The starting design was an 88-residue helical minibinder modelled against an endolysin, an enzyme that degrades bacterial cell walls.

Target sequence: MKKTSKVGRDLIKKYEGYSANAYVCPAGVATIGFGTTKIQGKPVQMGMKITTDEANAFLEEDLFVFEEAVNSLVKVDITQNEFDALVSFTYNVGIGAFKGSTLLKMLNQNKKSDAAEQFLRWNKANKKELPGLTRRRTAERELFLKV

Starting binder sequence: MKYVSPDPVAIILKLFIKMLEKGISDEEFEEEFEKIMDKIDDELTEKEQVEVFEMKFSIDKMRAKNDEEQLEIMKKNFQKKLEELEKQ

Predicted complex (target, then binder):
Amino acid sequence: MKKTSKVGRDLIKKYEGYSANAYVCPAGVATIGFGTTKIQGKPVQMGMKITTDEANAFLEEDLFVFEEAVNSLVKVDITQNEFDALVSFTYNVGIGAFKGSTLLKMLNQNKKSDAAEQFLRWNKANKKELPGLTRRRTAERELFLKV
Amino acid sequence: MKYVSPDPVAIILKLFIKMLEKGISDEEFEEEFEKIMDKIDDELTEKEQVEVFEMKFSIDKMRAKNDEEQLEIMKKNFQKKLEELEKQ
Repeated sequence: MKKTSKVGRDLIKKYEGYSANAYVCPAGVATIGFGTTKIQGKPVQMGMKITTDEANAFLEEDLFVFEEAVNSLVKVDITQNEFDALVSFTYNVGIGAFKGSTLLKMLNQNKKSDAAEQFLRWNKANKKELPGLTRRRTAERELFLKV
Repeated sequence: MKYVSPDPVAIILKLFIKMLEKGISDEEFEEEFEKIMDKIDDELTEKEQVEVFEMKFSIDKMRAKNDEEQLEIMKKNFQKKLEELEKQ
């Protein structure tokens, strides 16, 4: 079973943003680091502060459920780069969206070129392209295609 | 319009609250979210679109972790946001 490499984690960190201090996210949840909401099974507390090394470690732990989902749902052999791209994608759009995606369907038919193109379709809200999503999806696609 | 909740944001907040209460499947949540967004997306500003997707992604992450405590916190926050919109 694969785990996300530093390349994949760096991609996620580039697009998720960072805070050393706890803040309240739009959903009303206390959040810290690269999107961490629980540390050692306990909710993040307002006023908490962490180092970058701690934030990196917490991201690695936060990724476990997404890594398990990608490892379980993908039925074909994939490279580390492909795995990293899929984890980054799934982390951003959610496990349910990945599970039901045409991307996963094409990938499980071993149609990797077709699957790679599906990343680009996940760049819209309100039927309009969002440039920030386009940049992230493009980066994820390029990593997926990288040999 | 100021005496009526902004329909698109209020509509999506009501969906999020309802989904957090019913324990629906991930597939059902995705389907309902898409249906609502198809109906209201032309009425959302770009800022509102970003915030709606951030809320949706937070729900997805907490459901993936099975975090009932954080899901309840989200629900209460959405209820508070909905109340604030209805006062405007």

Every structure and binding outcome described here was computed, and none was measured. The binder's third helix formed the centre of the interface, with F53 against target A125, F57 against target N92 and V93, and K61 against target F66 and Y91. Helix 2 reached target G96 and A97 and the target loop around N126, while helix 4 covered target P26 to V29. Each step was compared with the baseline, the best design up to that point.

The first step was D41E+F57Y. D41, in helix 2, had touched target N126 and K127, with a backbone hydrogen bond to the former, and F57 had rested on target N92 and V93. The variant's predicted grip on the target loosened, and the starting design was kept. No reliable pose emerged, so the contacts could not show which substitution was responsible.

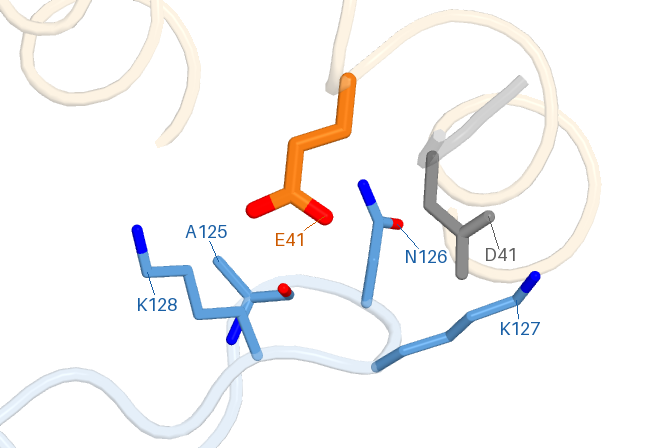
D41E beside target A125 to K128, with the old side chain in gray, the new one in orange and target residues in blue. Only one of the repeated predictions is pictured each time, with dashes for its possible hydrogen bonds; the description keeps to bonds found in a majority of the models.

E54Q removed the charge from a helix 3 residue lying against target P26. With it in the sequence, computed affinity was essentially unchanged, and the baseline stood. Glutamine made the same contact, suggesting that the charge mattered little there.

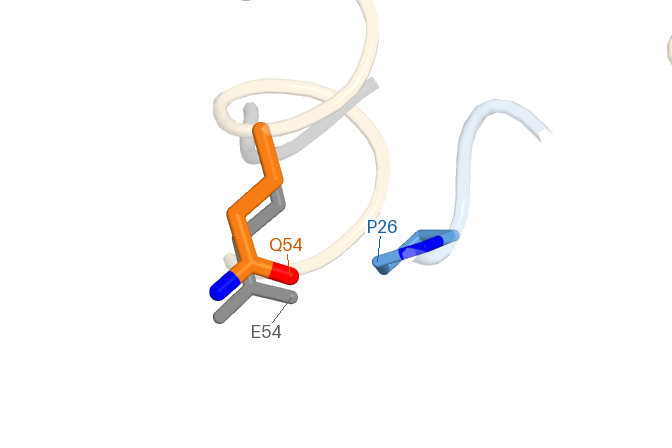
E54Q beside target P26.

D26G+M74R altered D26 in helix 2, which grazed target G96, and M74 in helix 4, which lay on target A27 and V29. Modelled with the target, the variant seemed a weaker binder and was discarded. Its placement was uncertain. A long, charged arginine may have suited that small nonpolar patch poorly, or glycine may have destabilised helix 2.

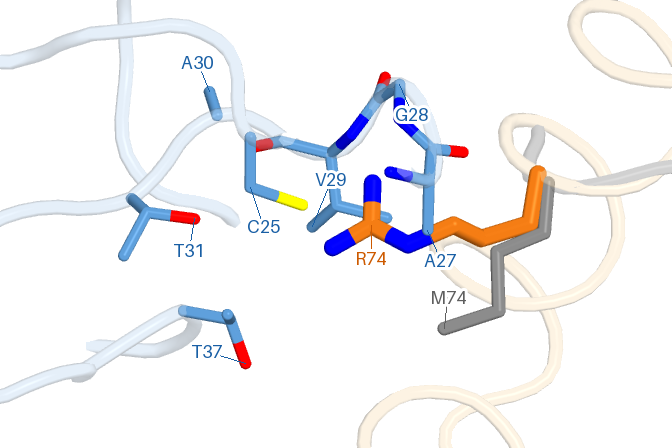
M74R, laid onto the earlier design's pose, near target residues including A27, V29 and T37.

F57Q replaced the helix 3 ring that sat against target N92 and V93. Binding was expected to increase greatly relative to the baseline, and the substitution was carried forward. Q57 hydrogen-bonded to the backbone of target N92, while binder Q49, F53 and A64 gained contacts with target K128, L133 and F66, respectively. A slimmer amide probably satisfied a polar group that the ring could not, and let the helix settle more closely.

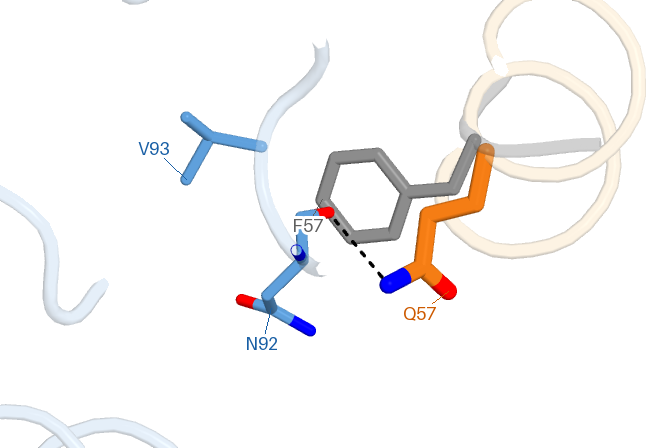
F57Q beside target N92 and V93.

I24M changed a binder loop residue that had no persistent contact with the target. This variant was predicted to bind much like the baseline and was not retained. M24 also stayed clear of the target, and a new backbone hydrogen bond between binder D38 and target K127 brought no evident benefit.

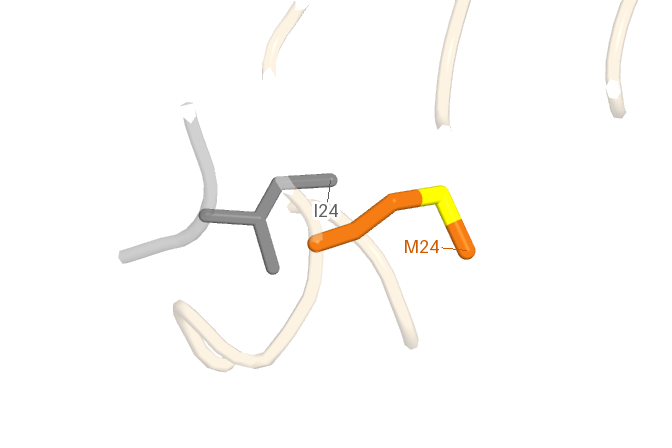
I24M, with no target residue near enough to be drawn.

In F33K+A64H, F33 of helix 2 had made no lasting target contact, whereas A64 of helix 3 had fitted against target V65 and F66. The modelled grip loosened sharply, and the pair was dropped. H64 lay against target I95 instead, K33 found no partner, and binder E30 lost target G96 and A97. Histidine may have been too large for the alanine's site, although losing F33 could also have disturbed the binder's own fold.

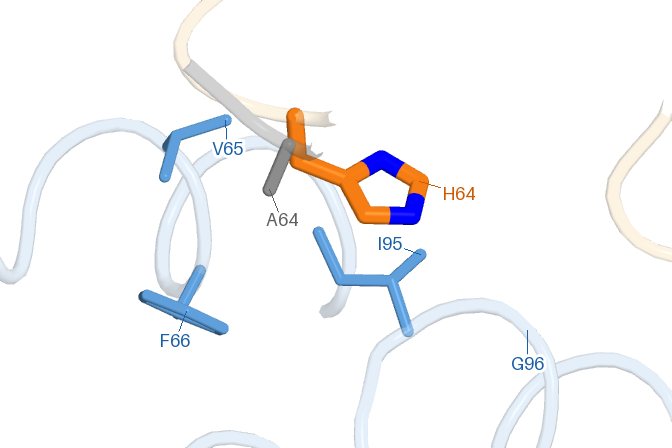
A64H among target V65, F66, I95 and G96.

E27A+E30K replaced two glutamates in helix 2. E27 had formed a salt bridge with target K99, and E30 had rested on target G96 and A97. Once both substitutions were present, predicted affinity was much lower, and neither was kept. Neither new residue engaged the target, and despite added contacts at target P26 and A27, binder D60 and A64 lost their partners. Removing the salt bridge while adding positive charge near target K99 plausibly pushed this side of the binder away.

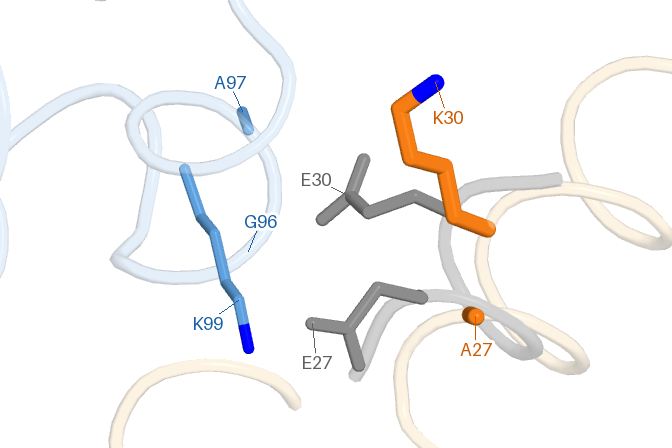
E30K and E27A near target G96, A97 and K99.

N77H changed a helix 4 residue that touched target A27 and G28 and hydrogen-bonded to the A27 backbone. In the modelled complex the variant appeared to be a stronger binder, and it became the baseline. H77 kept the packing but bonded to the backbone of target P26 instead. The imidazole ring may have covered this small-residue turn more fully while still offering a hydrogen bond.

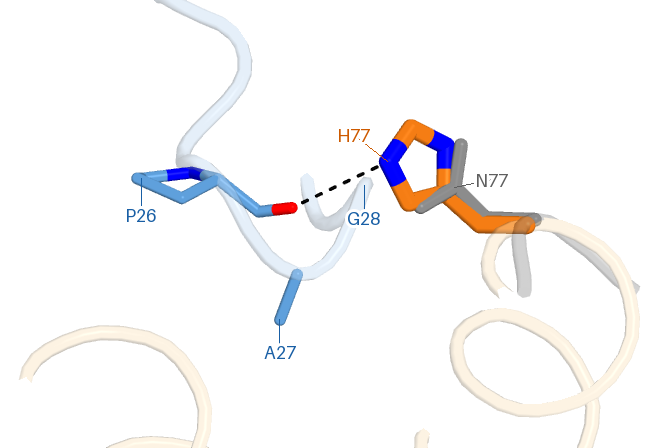
N77H beside target P26, A27 and G28.

E30D+E54G shortened the side chain on target G96 and A97 and removed the one on target P26. Binding was expected to decrease, so the baseline was unchanged. D30 kept its neighbours and added a hydrogen bond to the target A97 backbone, but G54 lost its contact, and binder K56 lost a bond to the target V93 backbone. Glycine's poor helix propensity and missing side chain offered a likely explanation, though neither substitution was tested alone.

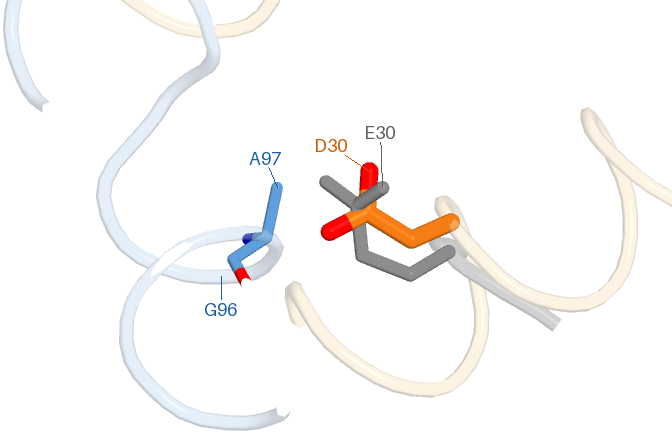
D30, from the E30D substitution, beside target G96 and A97.

Next came D41G+M74S. D41 had held target N126 and formed a salt bridge with target K127, and M74 had covered target A27 and V29. The pair was predicted to bind about as tightly as the baseline and was not adopted. G41 retained the backbone hydrogen bond to target N126, S74 bonded to the target A27 backbone, and binder M62 and Q70 now touched target V29. These gains may have offset the lost salt bridge and packing.

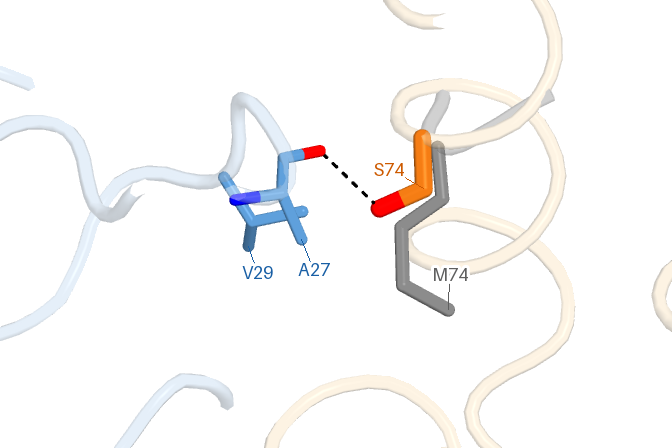
M74S beside target A27 and V29.

D38Y+D41E altered adjacent turns of helix 2, where D38 only brushed target K127 and D41 engaged target N126 and K127. The predicted grip tightened, and both substitutions entered the baseline. Y38 lay against target N126, and E41 hydrogen-bonded to the backbone of target N126, K127 and K128. Binder M37 also reached target A125, while L44 and Q49 bonded to target K128. Glutamate's longer reach probably suited the loop's backbone amides, but its contribution could not be separated from the tyrosine's.

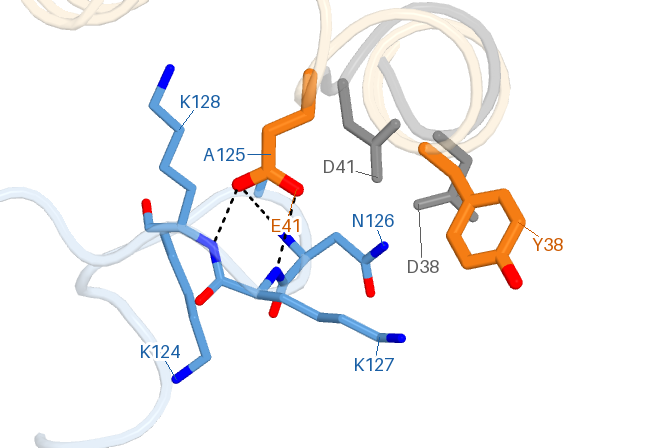
D41E and D38Y along target K124 to K128.

M55Q+Q57K lay within helix 3. M55 had touched target P26, and Q57, resting on target N92, by now hydrogen-bonded to target E16 and the Y91 backbone. With this pair in place, computed affinity was far lower, and the baseline was retained. Q55 bonded to the target P26 backbone and K57 formed a salt bridge with target E16, yet binder M37 lost target A125 and E41 lost part of its hold on that loop. The salt bridge may not have repaid the cost of burying a charge and giving up the amide's hydrogen bonds, though M55Q could have contributed.

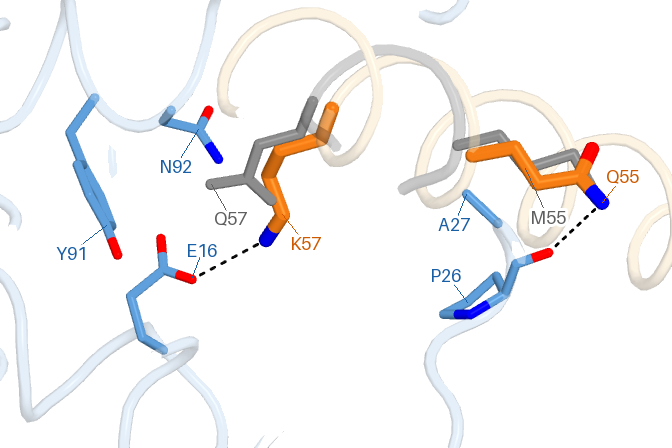
Q57K and M55Q among target E16, P26, A27, Y91 and N92.

M62T put a short, branched side chain in place of the helix 3 methionine that touched target T37. Modelled in complex, the variant seemed a much weaker binder and was set aside. T62 made no stable contact, the pose shifted, and binder M37, Y38 and E41 lost interactions with target A125 and N126. Methionine's reach apparently helped to position the whole binder, although threonine's weaker preference for helices may also have mattered.

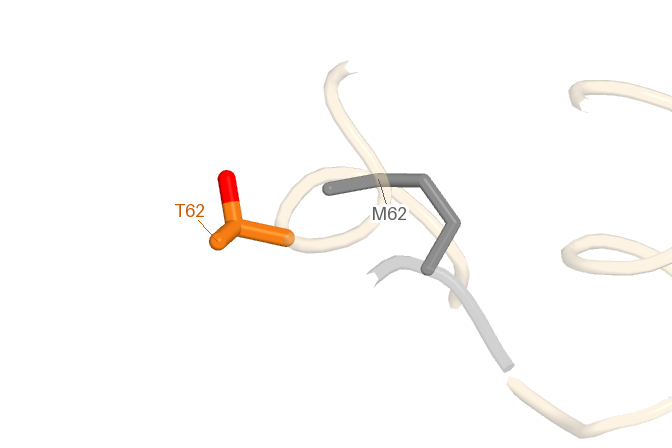
M62T, with the old binder laid onto the new pose and no target residue near enough to be drawn.

V50I slightly enlarged a helix 3 residue in contact with target L130. Binding was expected to stay level with the baseline, so valine remained. Isoleucine met the same leucine, suggesting that there was room for an extra carbon but little to gain from it.

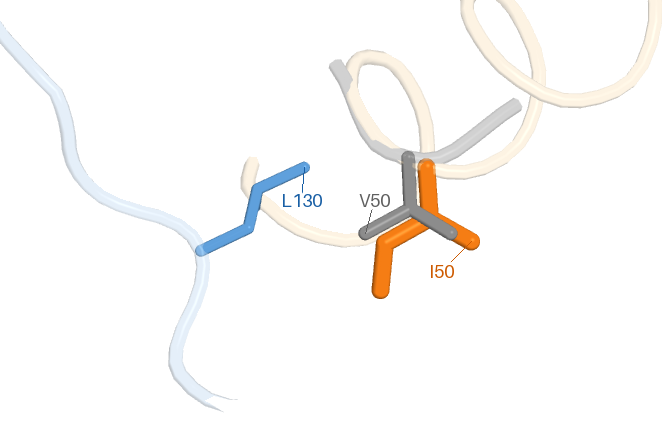
V50I beside target L130.

E30Q+M74I neutralised the glutamate on target G96 and A97 and exchanged the methionine on target A27 and V29. This variant was predicted to bind more tightly and became the baseline. Q30 touched only target A97, I74 kept methionine's partners, and binder E27 gained contact with target K99 as Y38 gained a backbone hydrogen bond to target N126. The less flexible isoleucine may have fitted the nonpolar patch at lower cost, but the contacts did not clearly explain the gain or assign it to either substitution.

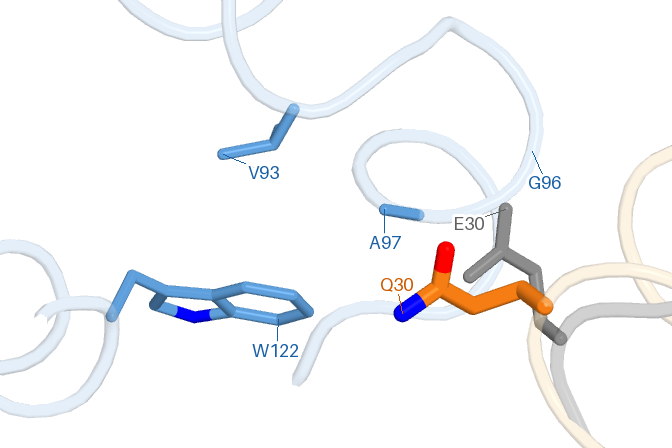
E30Q near target V93, G96, A97 and W122.

In F53L+D67S, F53 had nestled among target K124, A125, L130 and L133, and the binder loop residue D67 had formed a salt bridge with target K38. The computed grip loosened, and the pair was rejected. L53 reached only target A125, S67 scarcely met target K38, and binder E69 also lost its salt bridge to that lysine. Reduced packing, lost charge pairing or both presumably outweighed a new salt bridge between binder D42 and target K127.

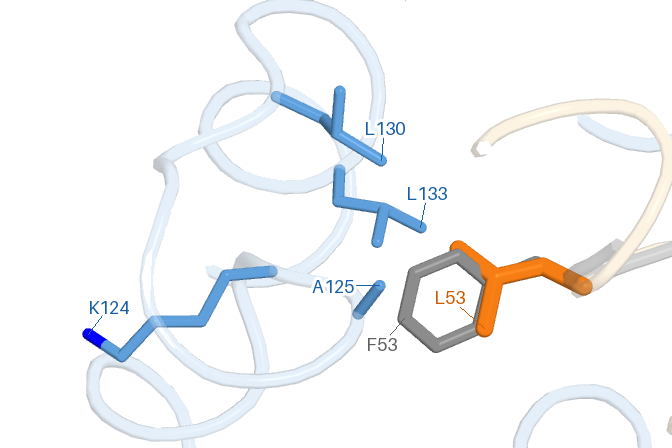
F53L among target K124, A125, L130 and L133.

Q57Y+S58T changed neighbouring residues of helix 3. Q57 had engaged target E16, Y91 and N92, while S58 had lightly touched target C25 and A27. With both in the sequence, predicted affinity was far lower, and the baseline held. T58 met target A27 and V29, while Y57 lay on target N92 and V93 as the original phenylalanine had, without glutamine's hydrogen bonds. Given the effect of F57Q alone, the return of an aromatic ring was the likelier cause.

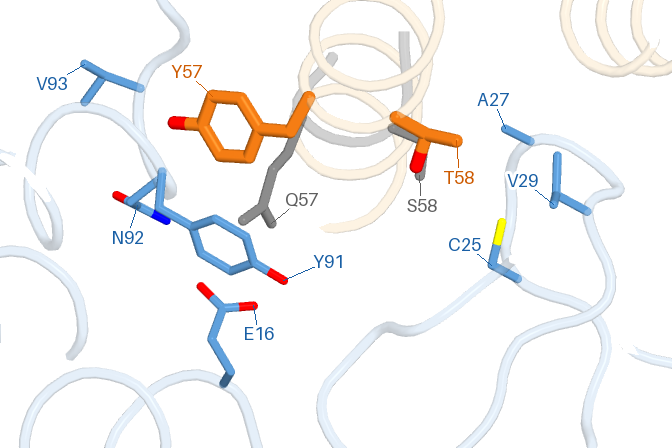
Q57Y and S58T among target residues including E16, A27, V29, Y91, N92 and V93.

The best design overall was E30Q+D38Y+D41E+F57Q+M74I+N77H, which had a confidently modelled interface and was predicted to bind far better than the start.

Final binder sequence: MKYVSPDPVAIILKLFIKMLEKGISDEEFQEEFEKIMYKIEDELTEKEQVEVFEMKQSIDKMRAKNDEEQLEIIKKHFQKKLEELEKQ

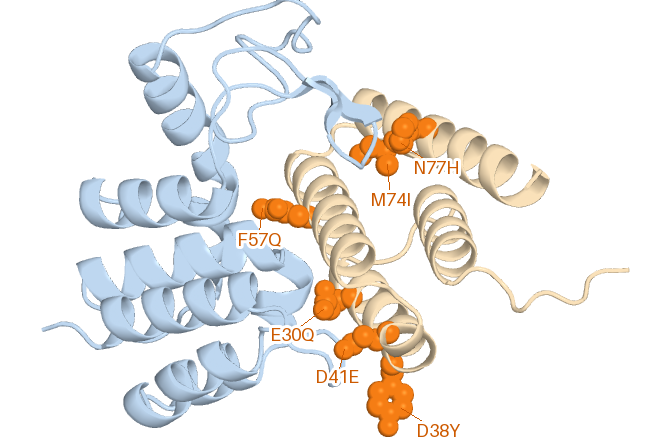
The final complex, with the target in pale blue, the binder in pale orange and the side chains that differ from the start as orange spheres.

Taken together, the predictions favoured a binder that hydrogen-bonded to the target's exposed backbone. The clearest preference was for glutamine at binder position 57, facing target E16, Y91 and N92, followed by histidine at 77, against target P26 to G28. Tyrosine at 38 with glutamate at 41 suited the target loop from N126 to K128, and glutamine at 30 with isoleucine at 74 also helped, though each was established only as a pair. Around these, the favoured interface kept an aromatic ring at 53 against target L130 and L133, a long methionine at 62 against target T37, and a small alanine at 64 against target V65 and F66. Charges were complementary, with binder K61 and K65 opposite target E16 and D62, and binder D67 and E69 opposite target K38. Binder positions 24, 50 and 54 tolerated conservative changes.

The predictions argued most directly against threonine at binder position 62 and an aromatic ring at 57. On the weaker evidence of paired substitutions, they also disfavoured positive charge at 30, 57 or 74, a bulky residue at 64, lysine at 33, glycine at 26 or 54, and smaller side chains at 53 and 67.